A tyrosine flanked by isoleucine, threonine and valine marks the largely helical site on this target, an HMG box domain-containing protein from Tigriopus californicus. The binder is a nanobody, numbered sequentially along its chain rather than by an antibody scheme. All structures and outcomes here are computed predictions, and no binding was measured.

Target sequence: MRDPETLKREILSREPVEPARSPKQLFITDWLLKHKKKKLPDAKLAWKALDRKDKKSWAEKLEPQRQKYIEAYTVFVRALDKEELELYTELKAKRDQEEEAKRANESSDSEDSESSSESDSDSESESD

Starting nanobody: EVQLVESGGGLVQAGGSLRLSCAASGSTLNPFLRRWYRQAPGKQRELVASIFPDGTMKYVDSVKGRFTISRDNAENTLYLQMNSLKPEDTAVYYCWDFFASAGKFIYWGQGTQVTVSS

Backbone model:
């Protein structure tokens, strides 16, 4: 007999850690580790200052990390038994609903106005 | 990029039937787990039916015996046959795919409205 709360923790402990979702996020994380007295706005300015070649280099650095994550996630999902799969996917569906509600609550439409090509995939997780 | 597009919703009188479809484009041929959810006005989105990788089907009690989930892997399409419809089945119905493609593992459709008049 498996307690649902204990099972949730065990499943989540096996979930692979997702790497940065964008080259900008990867850069910011790395930059802040190297500049411990600096803060997020400073890292964003540093990202803006990069030329296209440098930004492309960060995208290339991210690609193998994303591929490795996809492979690890596939192994993780296929190892879940039916009870675990049911519980895990309920957690993911709930989180998706919460993220959807949070975006509707926060945004007037500032995200829509400028990130149309940059908020990439046109917010497949947002409302499209 | 996976896109899920629901169709088949509409207005129907109580006792009637509707068949919802969810066509997936840009995905692998074998999503791992597929579901239908619904959301009535002012309520939380709720699970209606699931079809597991081994073909096992599960339903919420309120629709058992009336609704049937099915899939056509060759057409990459998920179905929900809804019979003996009741006013309380009125909701926006969403299809949901888990592990449909690399890079993003959960996809939602935009929803299709089902309205059951008494």
């Amino acid at each position: 007999m498996r307690d649902p709360e204990t099972l949730k923790r065990e499943i989540l402990s096996r979930e692979p850690v997702e790497p940065a979702r964008s080259p900008k996020q990867l850069f910011i994380t790395d930059w802040l580790l190297k500049h411990k007295k600096k803060k997020l706005p400073d890292a964003k300015l540093a990202w803006k200052a990069l030329d296209r070649k440098d930004k492309k280099s960060w995208a290339e650095k991210l690609e193998p990390q994303r591929q490795k994550y996809i492979e690890a996630y596939t192994v993780f999902v296929r190892a879940l038994d039916k009870e675990e799969l049911e519980l895990y996917t309920e957690l993911k569906a709930k989180r998706d609903q919460e993220e959807e509600a949070k975006r509707a609550n926060e945004s007037s439409d500032s995200e829509d106005s400028e990130s149309s090509s940059e908020s990439d995939s046109d917010s497949e997780s947002e409302s499209d | 990029e996976v896109q899920l597009v629901e169709s088949g919703g509409g207005l129907v009188q109580a006792g009637g039937s509707l068949r919802l479809s969810c066509a997936a484009s840009g995905s692998t041929l074998n999503p791992f787990l597929r579901r239908w959810y619904r959301q009535a006005p002012g309520k939380q989105r709720e699970l209606v039916a699931s079809i597991f990788p081994d073909g096992t089907m599960k339903y919420v009690d309120s629709v058992k015996g009336r609704f049937t989930i099915s899939r056509d892997n060759a057409e990459n399409t998920l179905y929900l046959q809804m019979n003996s419809l009741k006013p309380e089945d009125t909701a926006v119905y969403y299809c949901w795919d888990f592990f449909a493609s690399a890079g993003k593992f959960i996809y939602w459709g935009q929803g299709t409205q089902v309205t059951v008049s008494s």

That tyrosine is the target's Tyr73. The nanobody's CDR3 initially lies against it and nearby Ile70 and Val77, CDR1 covers target Leu85, and CDR2 meets target Lys82 and Glu86. The starting design is the first running best.

## Variant 1: K58R

With K58R in CDR2, predicted binding is essentially unchanged. Lysine and arginine both form a salt bridge with target Glu86, so either positive side chain seems to serve. The running best keeps Lys58.

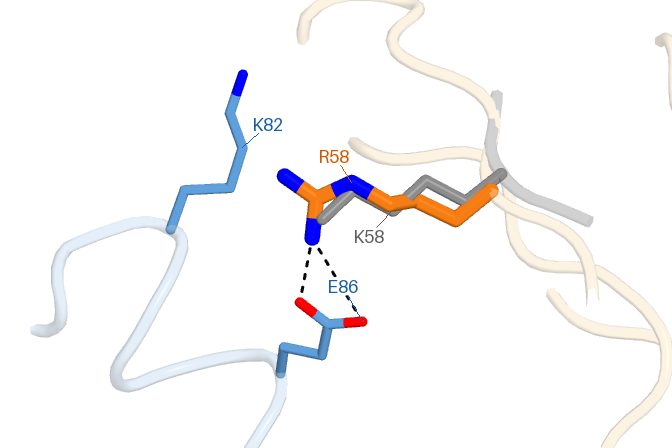
K58R near target Lys82 and Glu86, with the old side chain gray, the new one orange and target residues blue. Each close-up shows one of several predicted models, with close polar atoms joined by dashes; the text counts only contacts that most of the models share.

## Variant 2: F98Y

F98Y in CDR3 scores below the running best. The binder's Phe98 nestles among target Tyr73, Val77, Leu85, Tyr88 and Thr89, whereas the tyrosine version cannot be placed reliably. The added hydroxyl may be too bulky or too polar for this mostly hydrophobic hollow, and Phe98 stays.

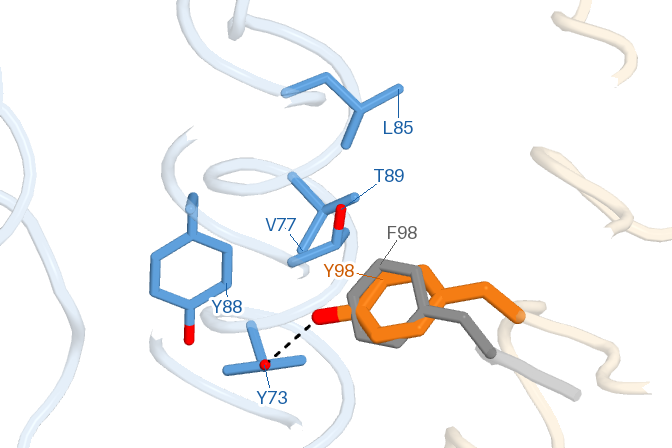
F98Y with target Tyr73, Val77, Leu85, Tyr88 and Thr89.

## Variant 3: F52Y and D54E

Combining F52Y and D54E in CDR2 reduces predicted binding. Beforehand, the binder's Phe52 rests against target Lys82 and Glu86, and its Asp54 forms a salt bridge with that lysine. Both substitutions are conservative, yet the binding mode becomes uncertain. Their effects cannot be separated here, and the pair is dropped.

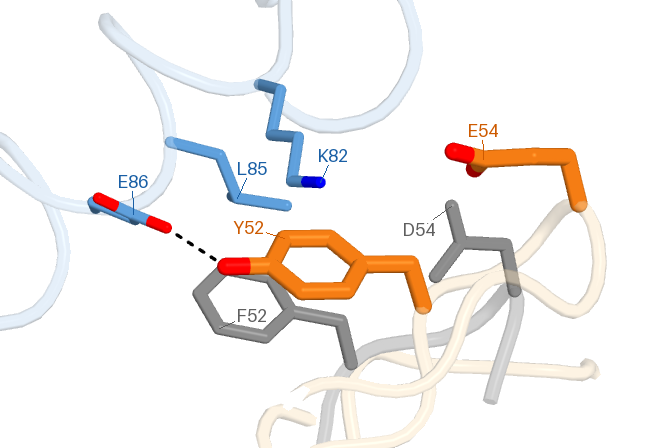
F52Y and D54E with target Lys82, Leu85 and Glu86.

## Variant 4: D54E and A100I

D54E in CDR2 with A100I in CDR3 improves predicted binding, and both enter the running best. Glu54 preserves the salt bridge to target Lys82. Where the binder's Ala100 had no lasting contact, isoleucine reaches target Tyr69, Ile70 and Tyr73.

The pose also shifts. Binder Phe32 trades target Leu85 for Thr74, binder Phe105 reaches target Lys92, and the hydrogen bonds to target Thr89 and Lys82 from binder Arg35 and Thr56 disappear. Extra hydrophobic burial is a plausible explanation, though neither substitution is tested alone.

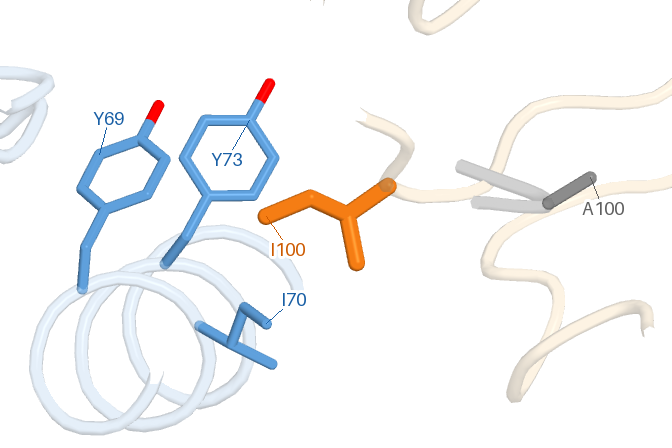
A100I with target Tyr69, Ile70 and Tyr73, the old binder superimposed on the new pose.

## Variant 5: K104Y

Predicted affinity is much lower with K104Y in CDR3. The binder's Lys104 has no persistent partner on the target, yet replacing it leaves the complex poorly defined, so the contacts do not explain the loss. The positive charge might matter near the target's acidic C-terminal region. Lys104 is retained.

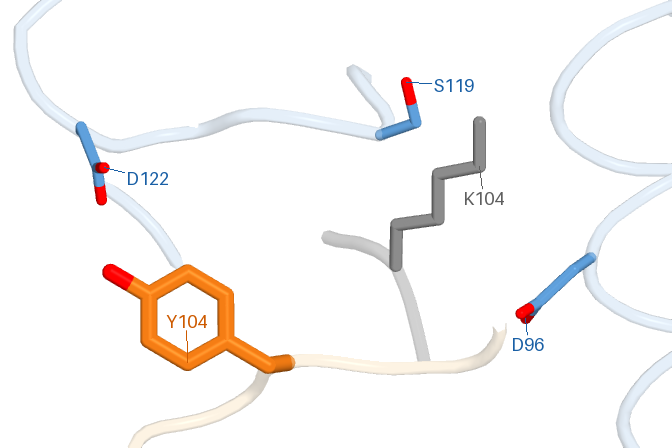
K104Y superimposed on the earlier pose, with target Asp96, Ser119 and Asp122.

## Variant 6: F52Q and K104H

F52Q in CDR2 plus K104H in CDR3 underperforms by a wide margin in silico. The pair removes a ring lying against target Lys82 and Leu85 and again replaces the binder's lysine with a largely uncharged residue. No dependable pose emerges. Either substitution could be responsible, and neither is kept.

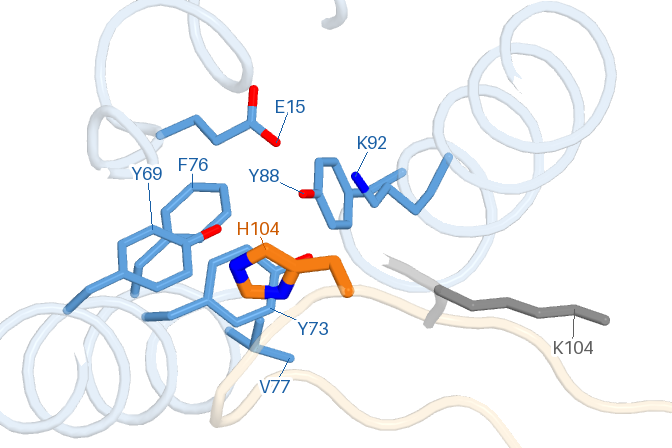
K104H superimposed on the earlier pose, with target residues including Tyr69, Tyr73, Tyr88 and Lys92.

## Variant 7: F32H and R35H

With F32H and R35H together in CDR1, predicted binding is far weaker. The binder's Phe32 spans target Tyr73, Thr74, Val77 and Arg78, while its Arg35 only grazes target Glu86 and Thr89. The double histidine variant has no well-defined placement and is discarded. Losing a hydrophobic cover for target Val77 may be the cause, but the arginine's share is unknown.

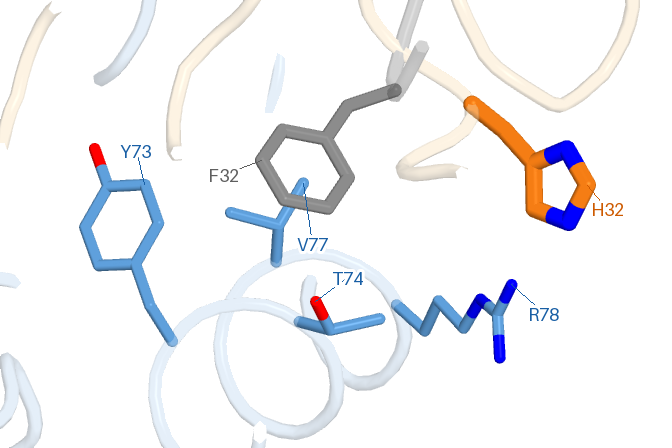
F32H with target Tyr73, Thr74, Val77 and Arg78.

## Variant 8: N30S

N30S in CDR1 lowers predicted affinity. The binder's Asn30 only brushes target Arg78, and serine makes no consistent contact. So small a difference hardly explains the result, and an effect on loop shape is only a guess. Asn30 remains.

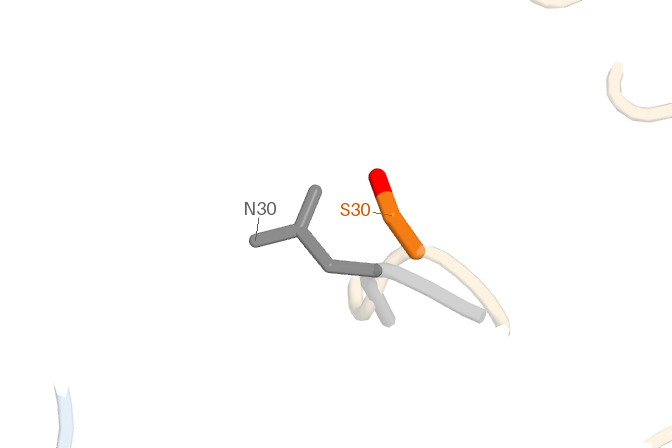
N30S with the old binder superimposed on the new pose and no target residue close enough to draw.

## Variant 9: F105H

F105H in CDR3 outperforms the running best in silico and is carried forward. Like phenylalanine, histidine lies against target Tyr73 and Lys92, but it also hydrogen bonds to the lysine. A ring with a polar nitrogen appears well suited to this boundary between aromatic and charged residues.

Nearby contacts rearrange too. Binder Phe32 returns from target Thr74 to Leu85, binder Ile100 moves from target Ile70 and Tyr73 to Thr74, and binder Ala102 reaches target Arg66.

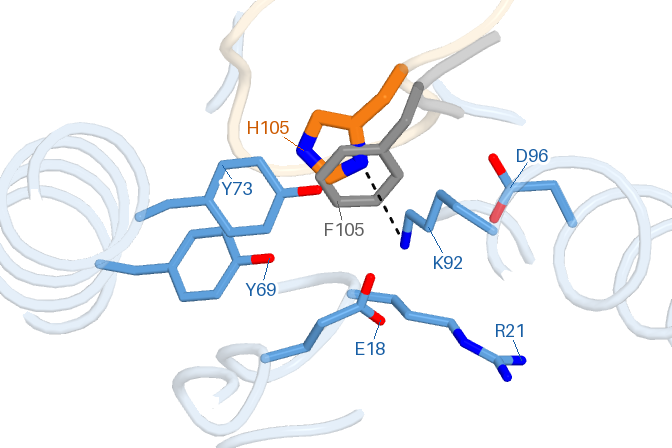
F105H with target residues including Tyr69, Tyr73, Lys92 and Asp96.

## Variant 10: F32I and K104R

F32I in CDR1 with K104R in CDR3 leaves predicted binding about where it was. Isoleucine covers target Val77 and Leu85 as phenylalanine does, and arginine preserves a salt bridge that binder Lys104 now makes with the target's Glu100. Binder Leu33 and Pro53 pick up target Thr89 and Leu85, respectively, while binder Phe98 loses Thr89. Conserving hydrophobicity at one position and charge at the other seems sufficient, but the pair is not adopted.

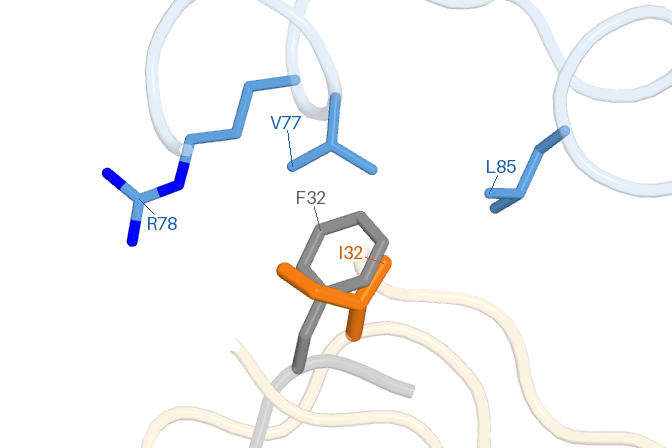
F32I with target Val77, Arg78 and Leu85.

## Variant 11: F99Y

F99Y in CDR3 scores level with the running best. Although the binder's Phe99 touched target Thr74 in the starting design, neither ring engages the target consistently in this pose. That probably explains why a hydroxyl is tolerated here but not one position earlier. Phe99 stays.

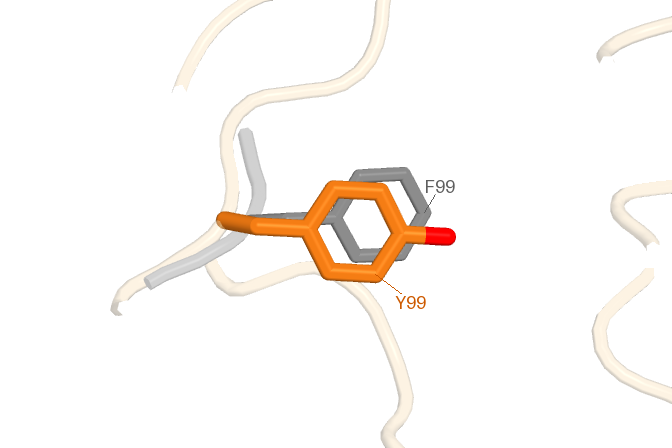
F99Y, with no target residue near enough to draw.

## Variant 12: F52H and A102D

Predicted affinity is about the same with F52H in CDR2 and A102D in CDR3. Histidine gives up the contact between binder Phe52 and target Leu85. Aspartate keeps alanine's contacts with target Arg66 and Ile70 and adds a salt bridge to the arginine. A loss and a gain may cancel, or both may be minor. The running best is unchanged.

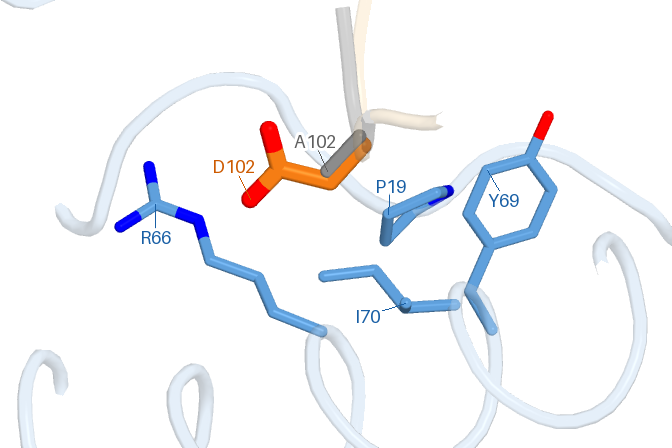
A102D with target Pro19, Arg66, Tyr69 and Ile70.

## Variant 13: W96L and G103I

Predicted binding is stronger with W96L and G103I in CDR3, and both join the running best. The binder's Gly103 scarcely reaches target Glu18, whereas isoleucine settles against target Arg66, Tyr69 and Ile70, displacing binder Ala102 from Arg66 and Ile70. Binder Trp96 leaned on target Thr89, but leucine only skims target Ala93.

Binder Arg35 now lies against target Thr89, which binder Phe98 leaves, and forms a salt bridge with target Glu90. Framework Tyr37 hydrogen bonds to the same glutamate. The isoleucine may supply hydrophobic burial while the smaller leucine makes room for these polar contacts, but the credit cannot be divided.

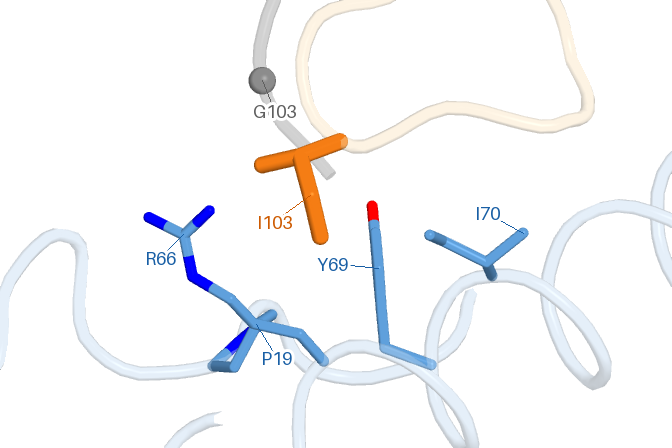
G103I with target Pro19, Arg66, Tyr69 and Ile70.

## Variant 14: I100Q and I106W

I100Q and I106W in CDR3 together score far below the running best. The binder's Ile100 now lies across target Tyr73, Thr74, Val77 and Arg78, with a backbone hydrogen bond to Thr74, and its Ile106 fits against target Lys92 and Asp96. The variant cannot be positioned with confidence. Glutamine may be too polar or tryptophan too large, and both isoleucines stay.

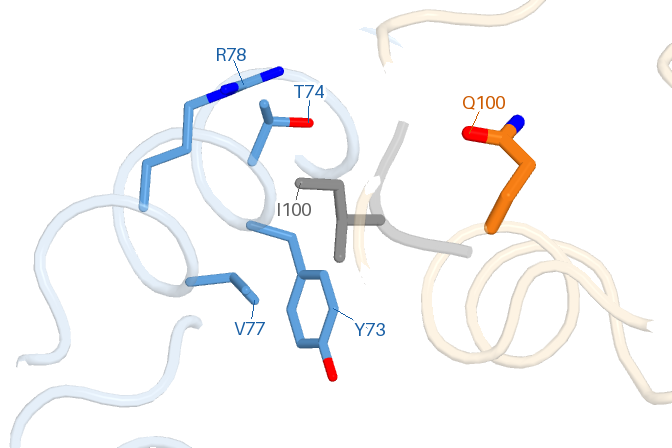
I100Q with target Tyr73, Thr74, Val77 and Arg78.

## Variant 15: F32G and I106P

F32G in CDR1 and I106P in CDR3 sharply reduce predicted binding. Glycine removes the side chain covering target Val77, Arg78 and Leu85. Proline replaces the isoleucine beside target Lys92 and Asp96 and constrains the backbone. Either could account for the unresolved binding mode, and the pair is set aside.

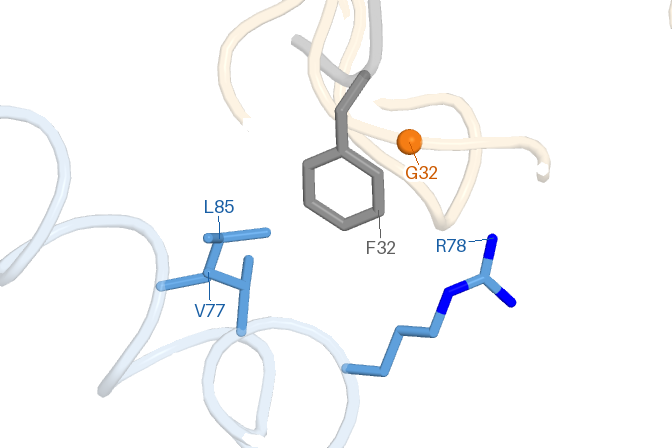
F32G with target Val77, Arg78 and Leu85.

## Variant 16: H105Q

H105Q in CDR3 gives much weaker predicted binding. The binder's His105 sits against target Tyr69, Tyr73 and Lys92 and hydrogen bonds to the lysine. Glutamine can form hydrogen bonds too, yet yields no trustworthy pose, which suggests that the flat aromatic ring matters. His105 is retained.

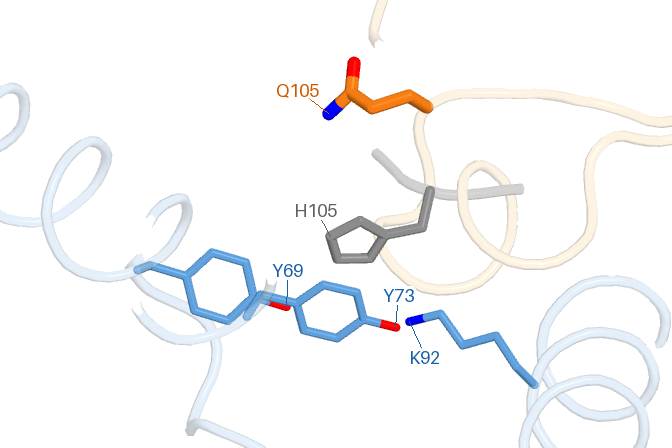
H105Q superimposed on the earlier pose, with target Tyr69, Tyr73 and Lys92.

## Variant 17: S101A and H105F

With S101A and H105F in CDR3, predicted affinity falls steeply. Alanine loses the hydrogen bond from binder Ser101 to target Thr74. Phenylalanine keeps target Tyr69 and Tyr73 but loses both the packing and the hydrogen bond with target Lys92.

Binder Ile100 also slips off target Tyr73 and Arg78, and binder Ile103 off target Tyr69. New contacts with target Thr89 and the Glu86 backbone apparently do not compensate. The result agrees with the earlier preference for histidine, though the serine's loss may contribute, and neither substitution is kept.

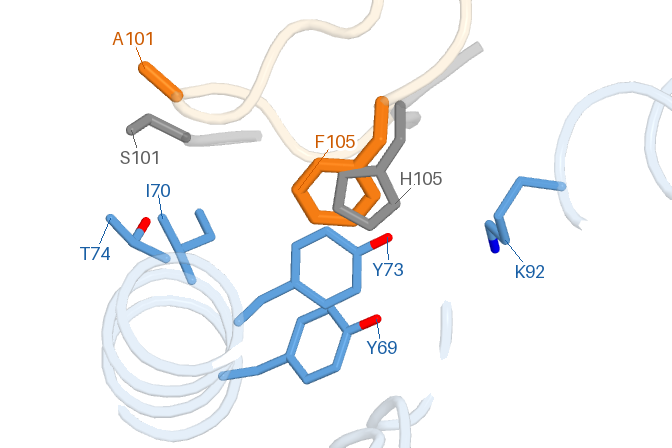
H105F and S101A with target Tyr69, Ile70, Tyr73, Thr74 and Lys92.

## The overall best design

Variant 13 is the overall best. It carries D54E, W96L, A100I, G103I and F105H, has a confidently modelled interface, and scores far above the starting nanobody.

Final sequence: EVQLVESGGGLVQAGGSLRLSCAASGSTLNPFLRRWYRQAPGKQRELVASIFPEGTMKYVDSVKGRFTISRDNAENTLYLQMNSLKPEDTAVYYCLDFFISAIKHIYWGQGTQVTVSS

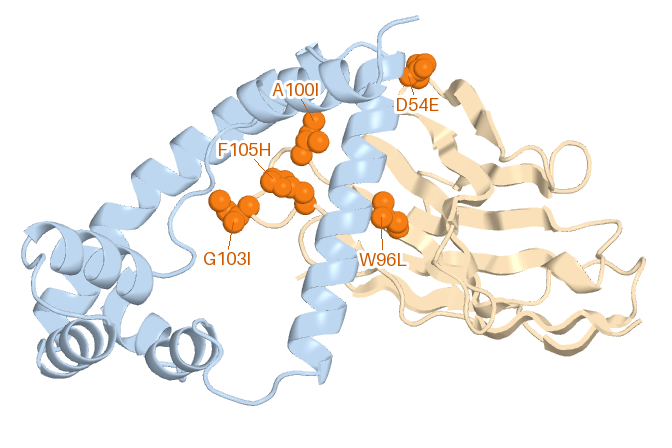
The final complex, with the target pale blue, the binder pale orange and side chains that differ from the start as orange spheres.

## What this target wants from a binder

The predictions favor hydrophobic cover along the target's Tyr69, Ile70, Tyr73, Val77, Leu85 and Tyr88. On the binder, that means phenylalanine at 98, isoleucine at 100 and 103, and a sizeable nonpolar residue at 32, although the evidence for the last three comes from paired substitutions. Position 105 does best with histidine, which offers both a ring for the target's tyrosines and a hydrogen bond for its Lys92.

Around this core, the modelled interface pairs binder Glu54 and Thr56 with target Lys82, a positive residue at binder 58 with target Glu86, and binder Arg35 and Tyr37 with target Glu90. Binder Ser101 hydrogen bonds to target Thr74, while binder Ile106 and framework Trp108 cover the region around target Asp96.

The predictions also favor keeping Asn30 and a positive charge at 104 on the binder, despite their sparse contacts. They disfavor tyrosine at 98 or 104 and glutamine at 105. Less certainly, since these were tried only in pairs, they argue against histidine or glycine at 32, tyrosine or glutamine at 52, glutamine at 100, and tryptophan or proline at 106.